Engineer: A helical glutamate stands out at this site, with a binder arginine and a binder aspartate both close by. The target is an NAD-dependent epimerase/dehydratase family protein from Weissella oryzae, and the binder is an antibody Fv, numbered sequentially along each chain.

Target: MEEQDIVYANLGPSPMAEMAKAVVKAAEKSNVRRLIWVATIGIYEEEPKAAIPEMRLQGGMMDDPNSYIGDEPLGADIIEASSIISTIIRPNLLTNDGQSDYVINARTDQVEVAEVSRGNVAHFISQLILQPEQYQNDSVAITNL

Starting antibody: VH: EVQLQQSGAELVKPGASVKLSCTASGFTITLYPIHWVKQRPEQGLEWIGRINPIIDFEKYDPKFQGKATITADTSSNSAYLQLSSLTSEDTAVYYCSRMTKKKGLEYWGQGTLVTVSA VL: DIQMTQSPSSLSASLGGKVTITCKASQDIYKNLAWYQHKPGKGPRLLIHYTSKLQPGIPSRFSGSGSGRDYSFSISNLEPEDIATYYCLQYYSDPTFGGGTKLEIK

Backbone model:
């Protein structure tokens, strides 16, 4: 199992930075080369400014590492700075629906606050596993069409 | 602006140790790993290892295990390479470097010449 | 660890000509390959990352290609400033360099 190991991490809301440290350190020790990390939309302030107050009510303050919103950016930074080939997935607001059509947005795209089904997120993750060359060292948002 | 400033040239005797420094500006070494590379004209470039302070981790190429020790001082934003039990094979230029997420080793220090001579 | 076999170890070519350098990896590196120029008295200079992506300010006469384990690098319209040693680097895992190629102009 040393030639190409892929780790998928979808860990609870907090503490994401401490979990990112632990996962990266374990991956470094175990010869893992590929990491799929689930973060959340808004960690780069990529949404319209009108949506930011609603996210703060739900996630806390960006510069507070003990808040969900503040903790997620530091966690993502740790993943991105590491030696591990990573894809960071930033889901929009999750729903419990199945697979449909979805859109992938780049790290620098402005992304409207909207919904994404867990079925769509699962399908995208399966595509990354099947085609590991895609989205290497990339951070993408996913939203229902 | 990302910059890596290395300490000056060293002339050392066989069997001694030497400690080289690399001070970063434009980024924090707490988050971003510092890599060390050895350059000998006849042997080319060799990766020595890296340090990642935020996860408390260092890793070395097996050729340098026991020879090299990489440390960091996050308060001075500096990384260090210590070379022990020096021999003529350790005469080289040593570079520190920072990896950019998609680009490999993009930023390089100016290099430090170590000369091991009796 | 991933071994990089770079060929040839030296080249001699004419001004205005074209040269090609290859690197073969011991396993798939998924295009995580960079090319460096190294001149005496200077640090290595990144020319190309991710197999084929030119760094800003690098002339378009430099190019790279490849996939899987097999990668190549070319310089067309050779100029005197291209006299250097060239290295590939895989950065899919702990970085490893190719053995280098010394380029001379005859």
């Amino acid at each position: 199992m040393e030639e190409q190991d892929i780790v998928y991490a979808n860990l609870g809301p907090s503490p994401m930075a401490e979990m990112a440290k632990a996962v990266v350190k374990a991956a470094e020790k175990s010869n893992v080369r590929r990491l799929i990390w689930v973060a959340t939309i808004g960690i780069y302030e990529e949404e319209p400014k009108a949506a930011i107050p609603e996210m703060r009510l739900q996630g806390g303050m960006m510069d507070d590492p003990n808040s969900y919103i503040g903790d997620e950016p530091l966690g993502a930074d740790i993943i991105e700075a590491s030696s591990i080939i990573s894809t960071i997935i930033r889901p929009n607001l999750l729903t419990n629906d199945g697979q449909s059509d979805y859109v992938i947005n780049a790290r620098t795209d402005q992304v409207e606050v909207a919904e994404v089904s867990r079925g769509n997120v699962a399908h995208f993750i399966s595509q990354l596993i099947l085609q590991p060359e895609q989205y290497q060292n990339d951070s993408v948002a996913i939203t229902n069409l | 602006e990302v910059q890596l400033q290395q300490s000056g040239a060293e002339l050392v005797k066989p069997g001694a140790s030497v400690k080289l420094s690399c001070t970063a500006s434009g980024f924090t070494i707490t988050l971003y790993p510092i890599h060390w590379v050895k350059q000998r004209p006849e042997q080319g470039l060799e990766w020595i290892g890296r340090i990642n302070p935020i996860i408390d981790f260092e890793k070395y190429d097996p050729k340098f295990q026991g020879k090299a020790t990489i440390t960091a001082d996050t308060s001075s934003n500096s990384a260090y390479l210590q070379l022990s039990s020096l021999t003529s094979e350790d005469t080289a230029v040593y570079y520190c470097s920072r990896m950019t997420k998609k680009k490999g080793l993009e930023y390089w220090g100016q290099g430090t010449l170590v000369t091991v001579s009796a | 660890d991933i071994q990089m076999t770079q060929s040839p170890s030296s080249l001699s070519a004419s001004l205005g000509g074209k040269v090609t350098i290859t690197c073969k990896a011991s396993q798939d590196i998924y295009k995580n390959l960079a090319w460096y120029q190294h001149k005496p008295g200077k640090g290595p200079r990144l020319l190309i990352h991710y197999t084929s992506k030119l760094q800003p300010g690098i002339p378009s006469r430099f190019s790279g290609s490849g996939s899987g384990r097999d990668y190549s690098f070319s310089i067309s319209n050779l100029e005197p400033e291209d006299i250097a040693t060239y290295y590939c680097l895989q950065y899919y895992s702990d970085p490893t360099f190719g053995g280098g190629t010394k380029l001379e102009i005859k």

Analyst: That is target E28. Every structure and outcome here comes from computation, not from an assay.

Engineer: The first step is heavy-chain G104A, in CDR-H3, where the glycine makes no lasting target contact. Is the variant a stronger binder?

Analyst: Yes, it is predicted to be stronger, and becomes the running best. The alanine makes no lasting contact either, but heavy-chain M99 now rests against target S83, and heavy-chain K103 hydrogen-bonds to the target backbone at E80 and S82. Alanine may restrain the loop and so position its neighbours.

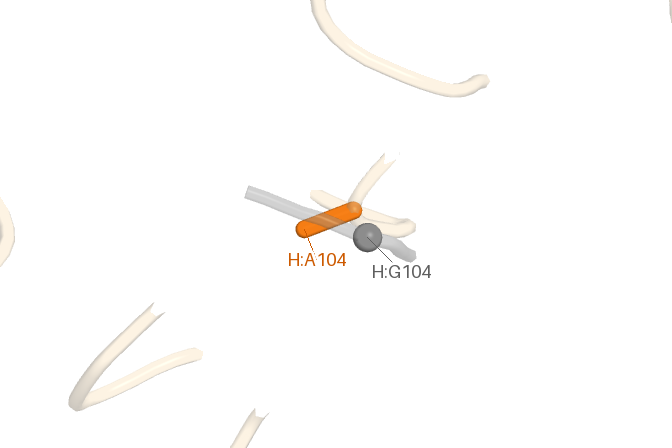
Heavy-chain G104A, old side chain gray and new orange, with no target residue (blue in close-ups) near enough to draw. In every panel, a dashed line is a polar contact in that particular model; only those that persist from model to model count as bonds in the text.

Engineer: Besides those bonds, that lysine touches target S82 and N137. Is heavy-chain K103R a gain or a loss?

Analyst: A predicted loss. Arginine bonds to the backbone of target S83 instead, lying against S83, I85 and N137. Its broad, flat tip probably suits the original backbone oxygens less well than lysine's compact one.

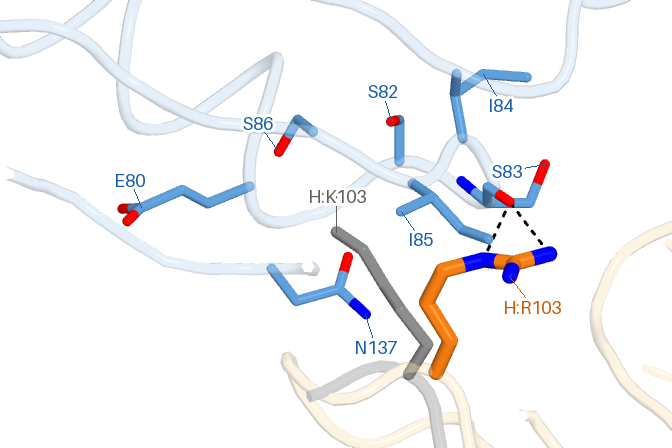
Heavy-chain K103R with target E80, S82 through S86, and N137.

Engineer: Heavy-chain P33, in CDR-H1, only grazes target A81. Weaker or stronger with P33F?

Analyst: Much weaker, as modelled. The ring reaches target E28 and S82, while heavy-chain I55 loses its packing against target V24 and K25. The bulk seems to displace CDR-H2.

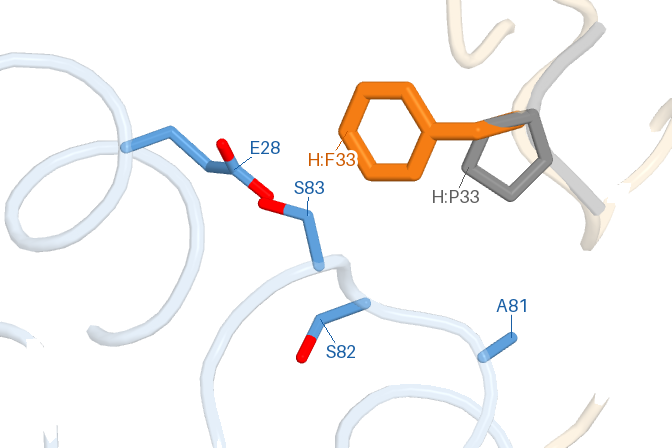
Heavy-chain P33F with target E28, A81, S82 and S83.

Engineer: Does heavy-chain P33S, a small replacement for that proline, bind better or worse than the running best?

Analyst: Worse; predicted binding drops. Serine also just brushes target A81, so bulk cannot be the whole story. Proline's rigidity may help shape the loop.

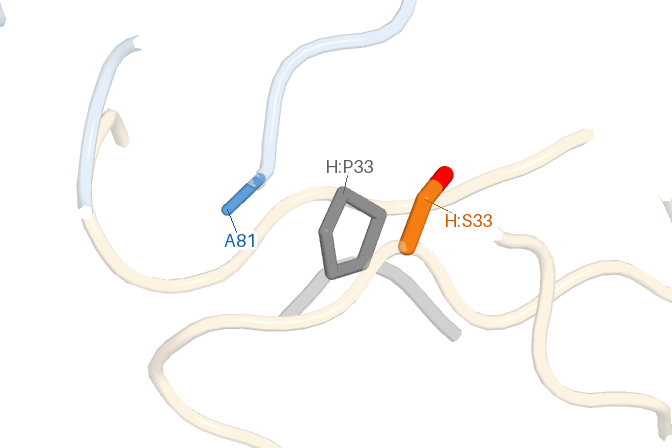
Heavy-chain P33S with target A81.

Engineer: What happens with heavy-chain K103Y, replacing the lysine bonded to target E80 and S82?

Analyst: Computed binding decreases. Tyrosine finds no stable contact, and heavy-chain M99 and K102 lose contacts with target S83 and N137, respectively. The lysine likely anchors the surrounding loop.

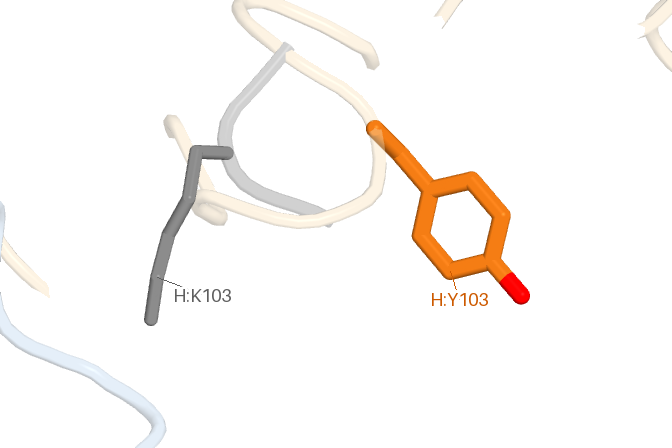
Heavy-chain K103Y, the old binder overlaid on the new pose, with no target residue near enough to draw.

Engineer: Heavy-chain R50, in CDR-H2, forms a salt bridge with target E28 and a hydrogen bond with S83. Is R50E a stronger binder?

Analyst: No, it is predicted to be weaker. The hydrogen bond survives, but a negative charge now faces target E28. Heavy-chain K59 picks up the salt bridge, apparently without offsetting the repulsion.

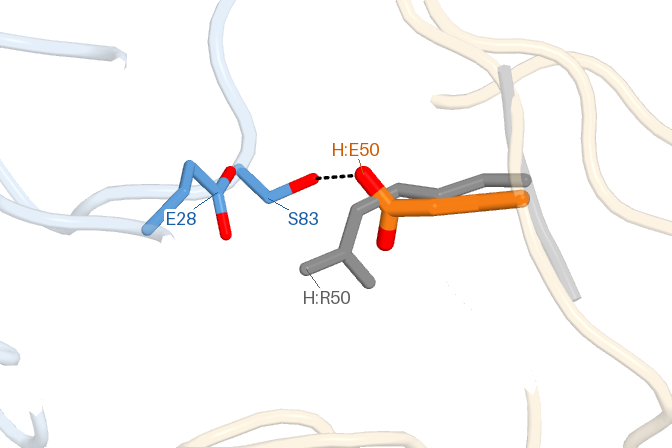
Heavy-chain R50E with target E28 and S83.

Engineer: Heavy-chain K102, in CDR-H3, bonds to the backbone of target N137. Is K102T a gain or a loss?

Analyst: Seemingly neither; the prediction is a wash. Threonine hardly reaches target N137, suggesting that bond is dispensable.

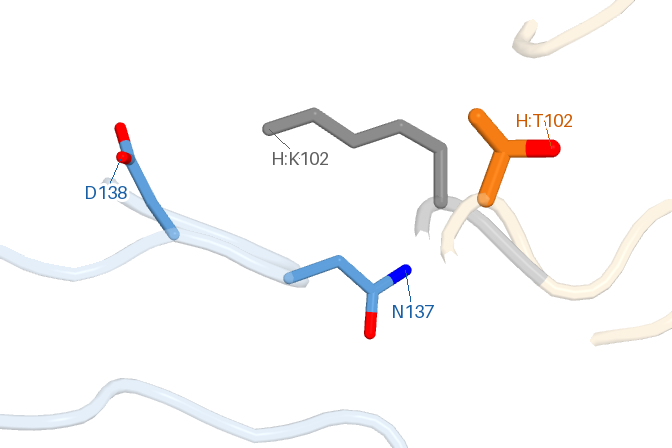
Heavy-chain K102T with target N137 and D138.

Engineer: Light-chain Y30, in CDR-L1, leans on target E133 and bonds through its own backbone to target Q136. Weaker or stronger with Y30E?

Analyst: Neither, as modelled. Glutamate still touches target E133 and hydrogen-bonds to Q136, though light-chain Y50 loses its bond to that glutamine. The ring at position 30 appears unnecessary.

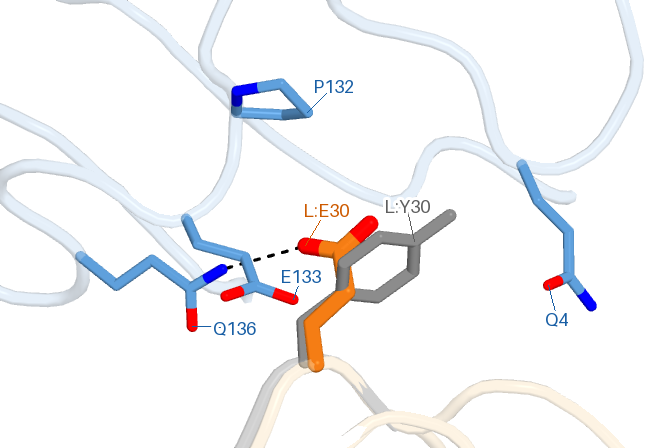
Light-chain Y30E with target Q4, P132, E133 and Q136.

Engineer: Heavy-chain Y32, in CDR-H1, sits against target A81. Does Y32L bind better or worse than the running best?

Analyst: Better; predicted binding improves, and the running best is now heavy-chain G104A+Y32L. Leucine keeps that contact, while heavy-chain K59 gains a salt bridge to target E28 and light-chain K31 meets target E133. The smaller side chain may let the antibody settle differently. Heavy-chain L31 leaves target D77, I78 and A81, but it also does so in neutral and losing steps, so that explains little.

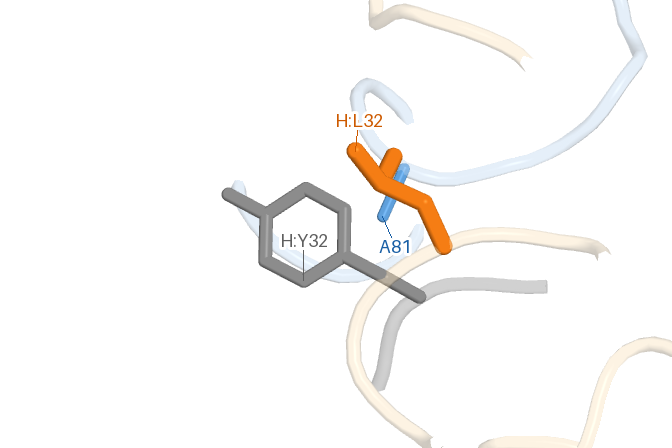
Heavy-chain Y32L with target A81.

Engineer: Heavy-chain I55, in CDR-H2, lies along target K21, V24 and K25, its backbone bonded to K25. What happens with I55V?

Analyst: Computed binding stays put. Valine gives up packing against target K25 but keeps the backbone bond and the other contacts, which seems sufficient.

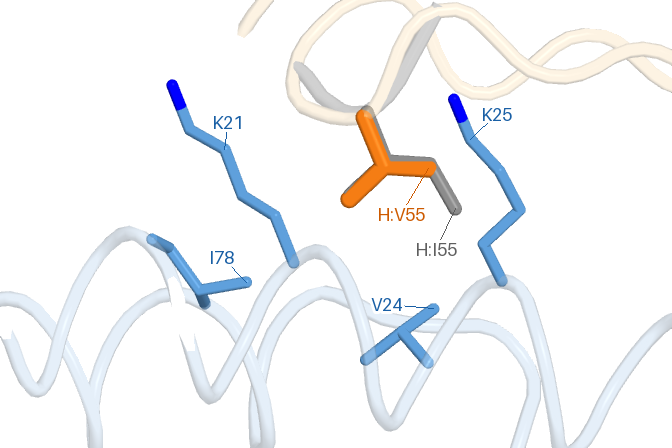
Heavy-chain I55V with target K21, V24, K25 and I78.

Engineer: Heavy-chain I55W replaces the same helix-facing isoleucine. Is it a stronger binder?

Analyst: No, it is expected to be weaker. Tryptophan contacts target V24, I78 and S82, losing K21 and the bond to K25. The salt bridge from heavy-chain K59 also goes. The ring is probably too large for the original seat.

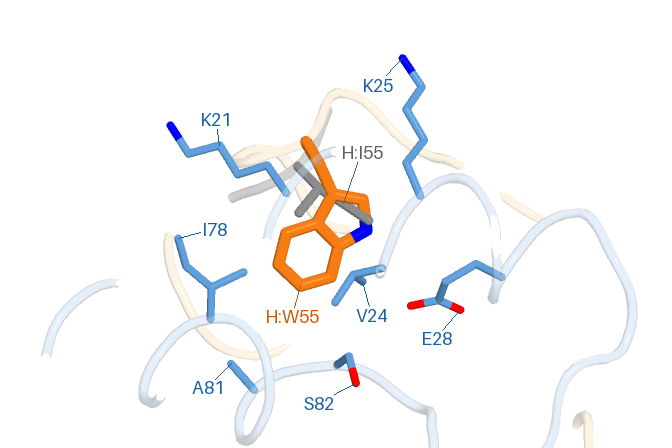
Heavy-chain I55W with target K21, V24, K25, E28, I78, A81 and S82.

Engineer: Light-chain D94, in CDR-L3, sits near the like charge of target E28. Is D94E a gain or a loss?

Analyst: Neither, by prediction. Glutamate reaches target R33 for a salt bridge but stays near E28. That lingering repulsion may limit any benefit.

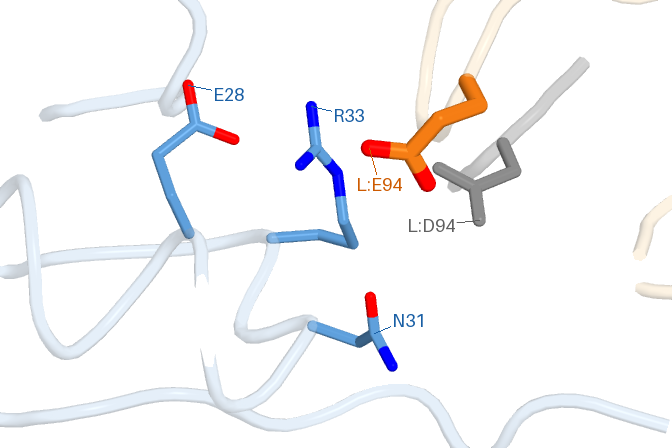
Light-chain D94E with target E28, N31 and R33.

Engineer: Back at the isoleucine against target K21, V24 and K25: weaker or stronger with heavy-chain I55F?

Analyst: Weaker, as computed. Phenylalanine touches target K21, V24 and I78 but loses the backbone bond to K25. Both aromatics lose that bond and valine keeps it, which suggests it matters.

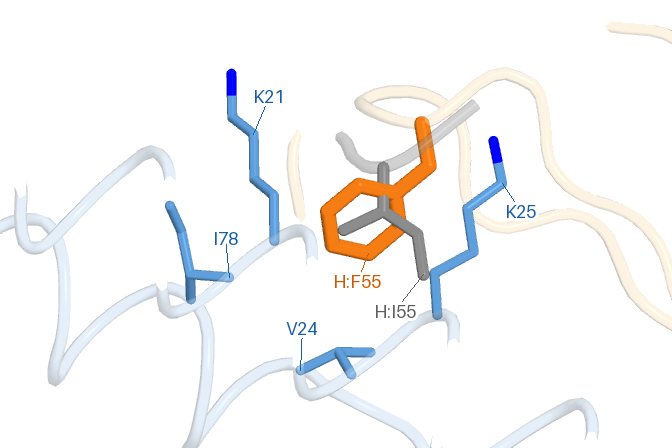
Heavy-chain I55F with target K21, V24, K25 and I78.

Engineer: In the running best, heavy-chain K103 bonds to the target backbone at E80, S82 and I84, and touches S83, I85 and N137. Does K103N bind better or worse?

Analyst: Worse; predicted binding drops. Asparagine contacts only target S83, bonding to its backbone. It probably lacks the reach and charge to engage that cluster of oxygens.

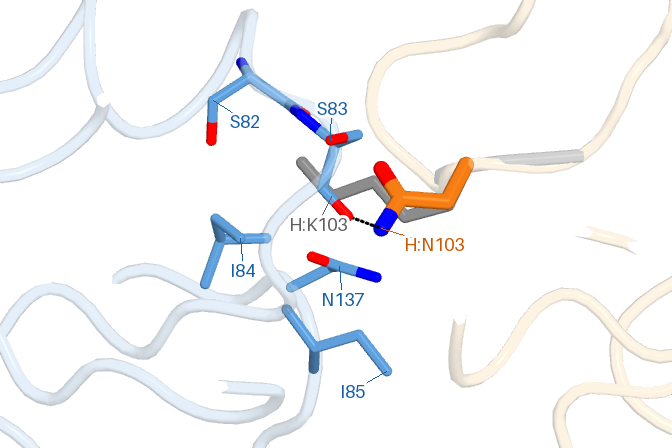
Heavy-chain K103N, the old binder overlaid on the new pose, with target S82 through I85 and N137.

Engineer: Which design is best overall?

Analyst: Heavy-chain G104A+Y32L, with no other change carried forward. It is predicted to bind far better than the start.

Final antibody: VH: EVQLQQSGAELVKPGASVKLSCTASGFTITLLPIHWVKQRPEQGLEWIGRINPIIDFEKYDPKFQGKATITADTSSNSAYLQLSSLTSEDTAVYYCSRMTKKKALEYWGQGTLVTVSA VL: DIQMTQSPSSLSASLGGKVTITCKASQDIYKNLAWYQHKPGKGPRLLIHYTSKLQPGIPSRFSGSGSGRDYSFSISNLEPEDIATYYCLQYYSDPTFGGGTKLEIK

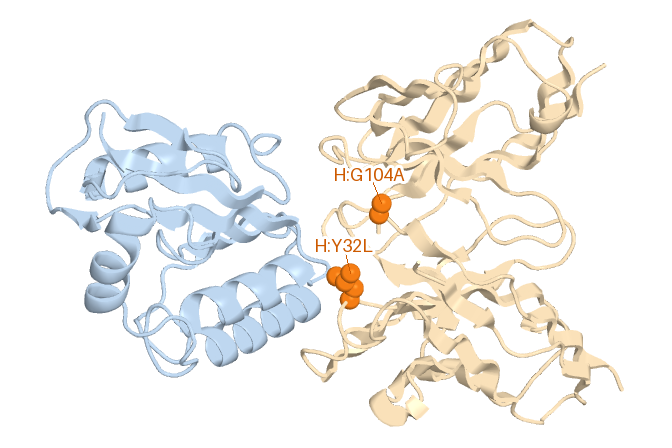
The final complex, target pale blue and binder pale orange, with the side chains of heavy-chain G104A+Y32L as orange spheres.

Engineer: What does this target want from a binder?

Analyst: The predictions favor lysine at heavy-chain 103, facing the target backbone at E80, S82 and I84, and positive charge near target E28, from heavy-chain R50 and K59. On the heavy chain they also favor isoleucine or valine at 55, proline at 33, leucine over tyrosine at 32, and alanine over glycine at 104. Light-chain N32 and Y50 bond to target Q136, and light-chain Y92 covers target R33 and I85, though no step tests them. Heavy-chain 102 and light-chain 30 and 94 tolerate the changes tried.

The heavy-chain changes that the predictions disfavor are aromatics at 55, glutamate at 50, arginine, tyrosine or asparagine at 103, and serine or, above all, phenylalanine at 33.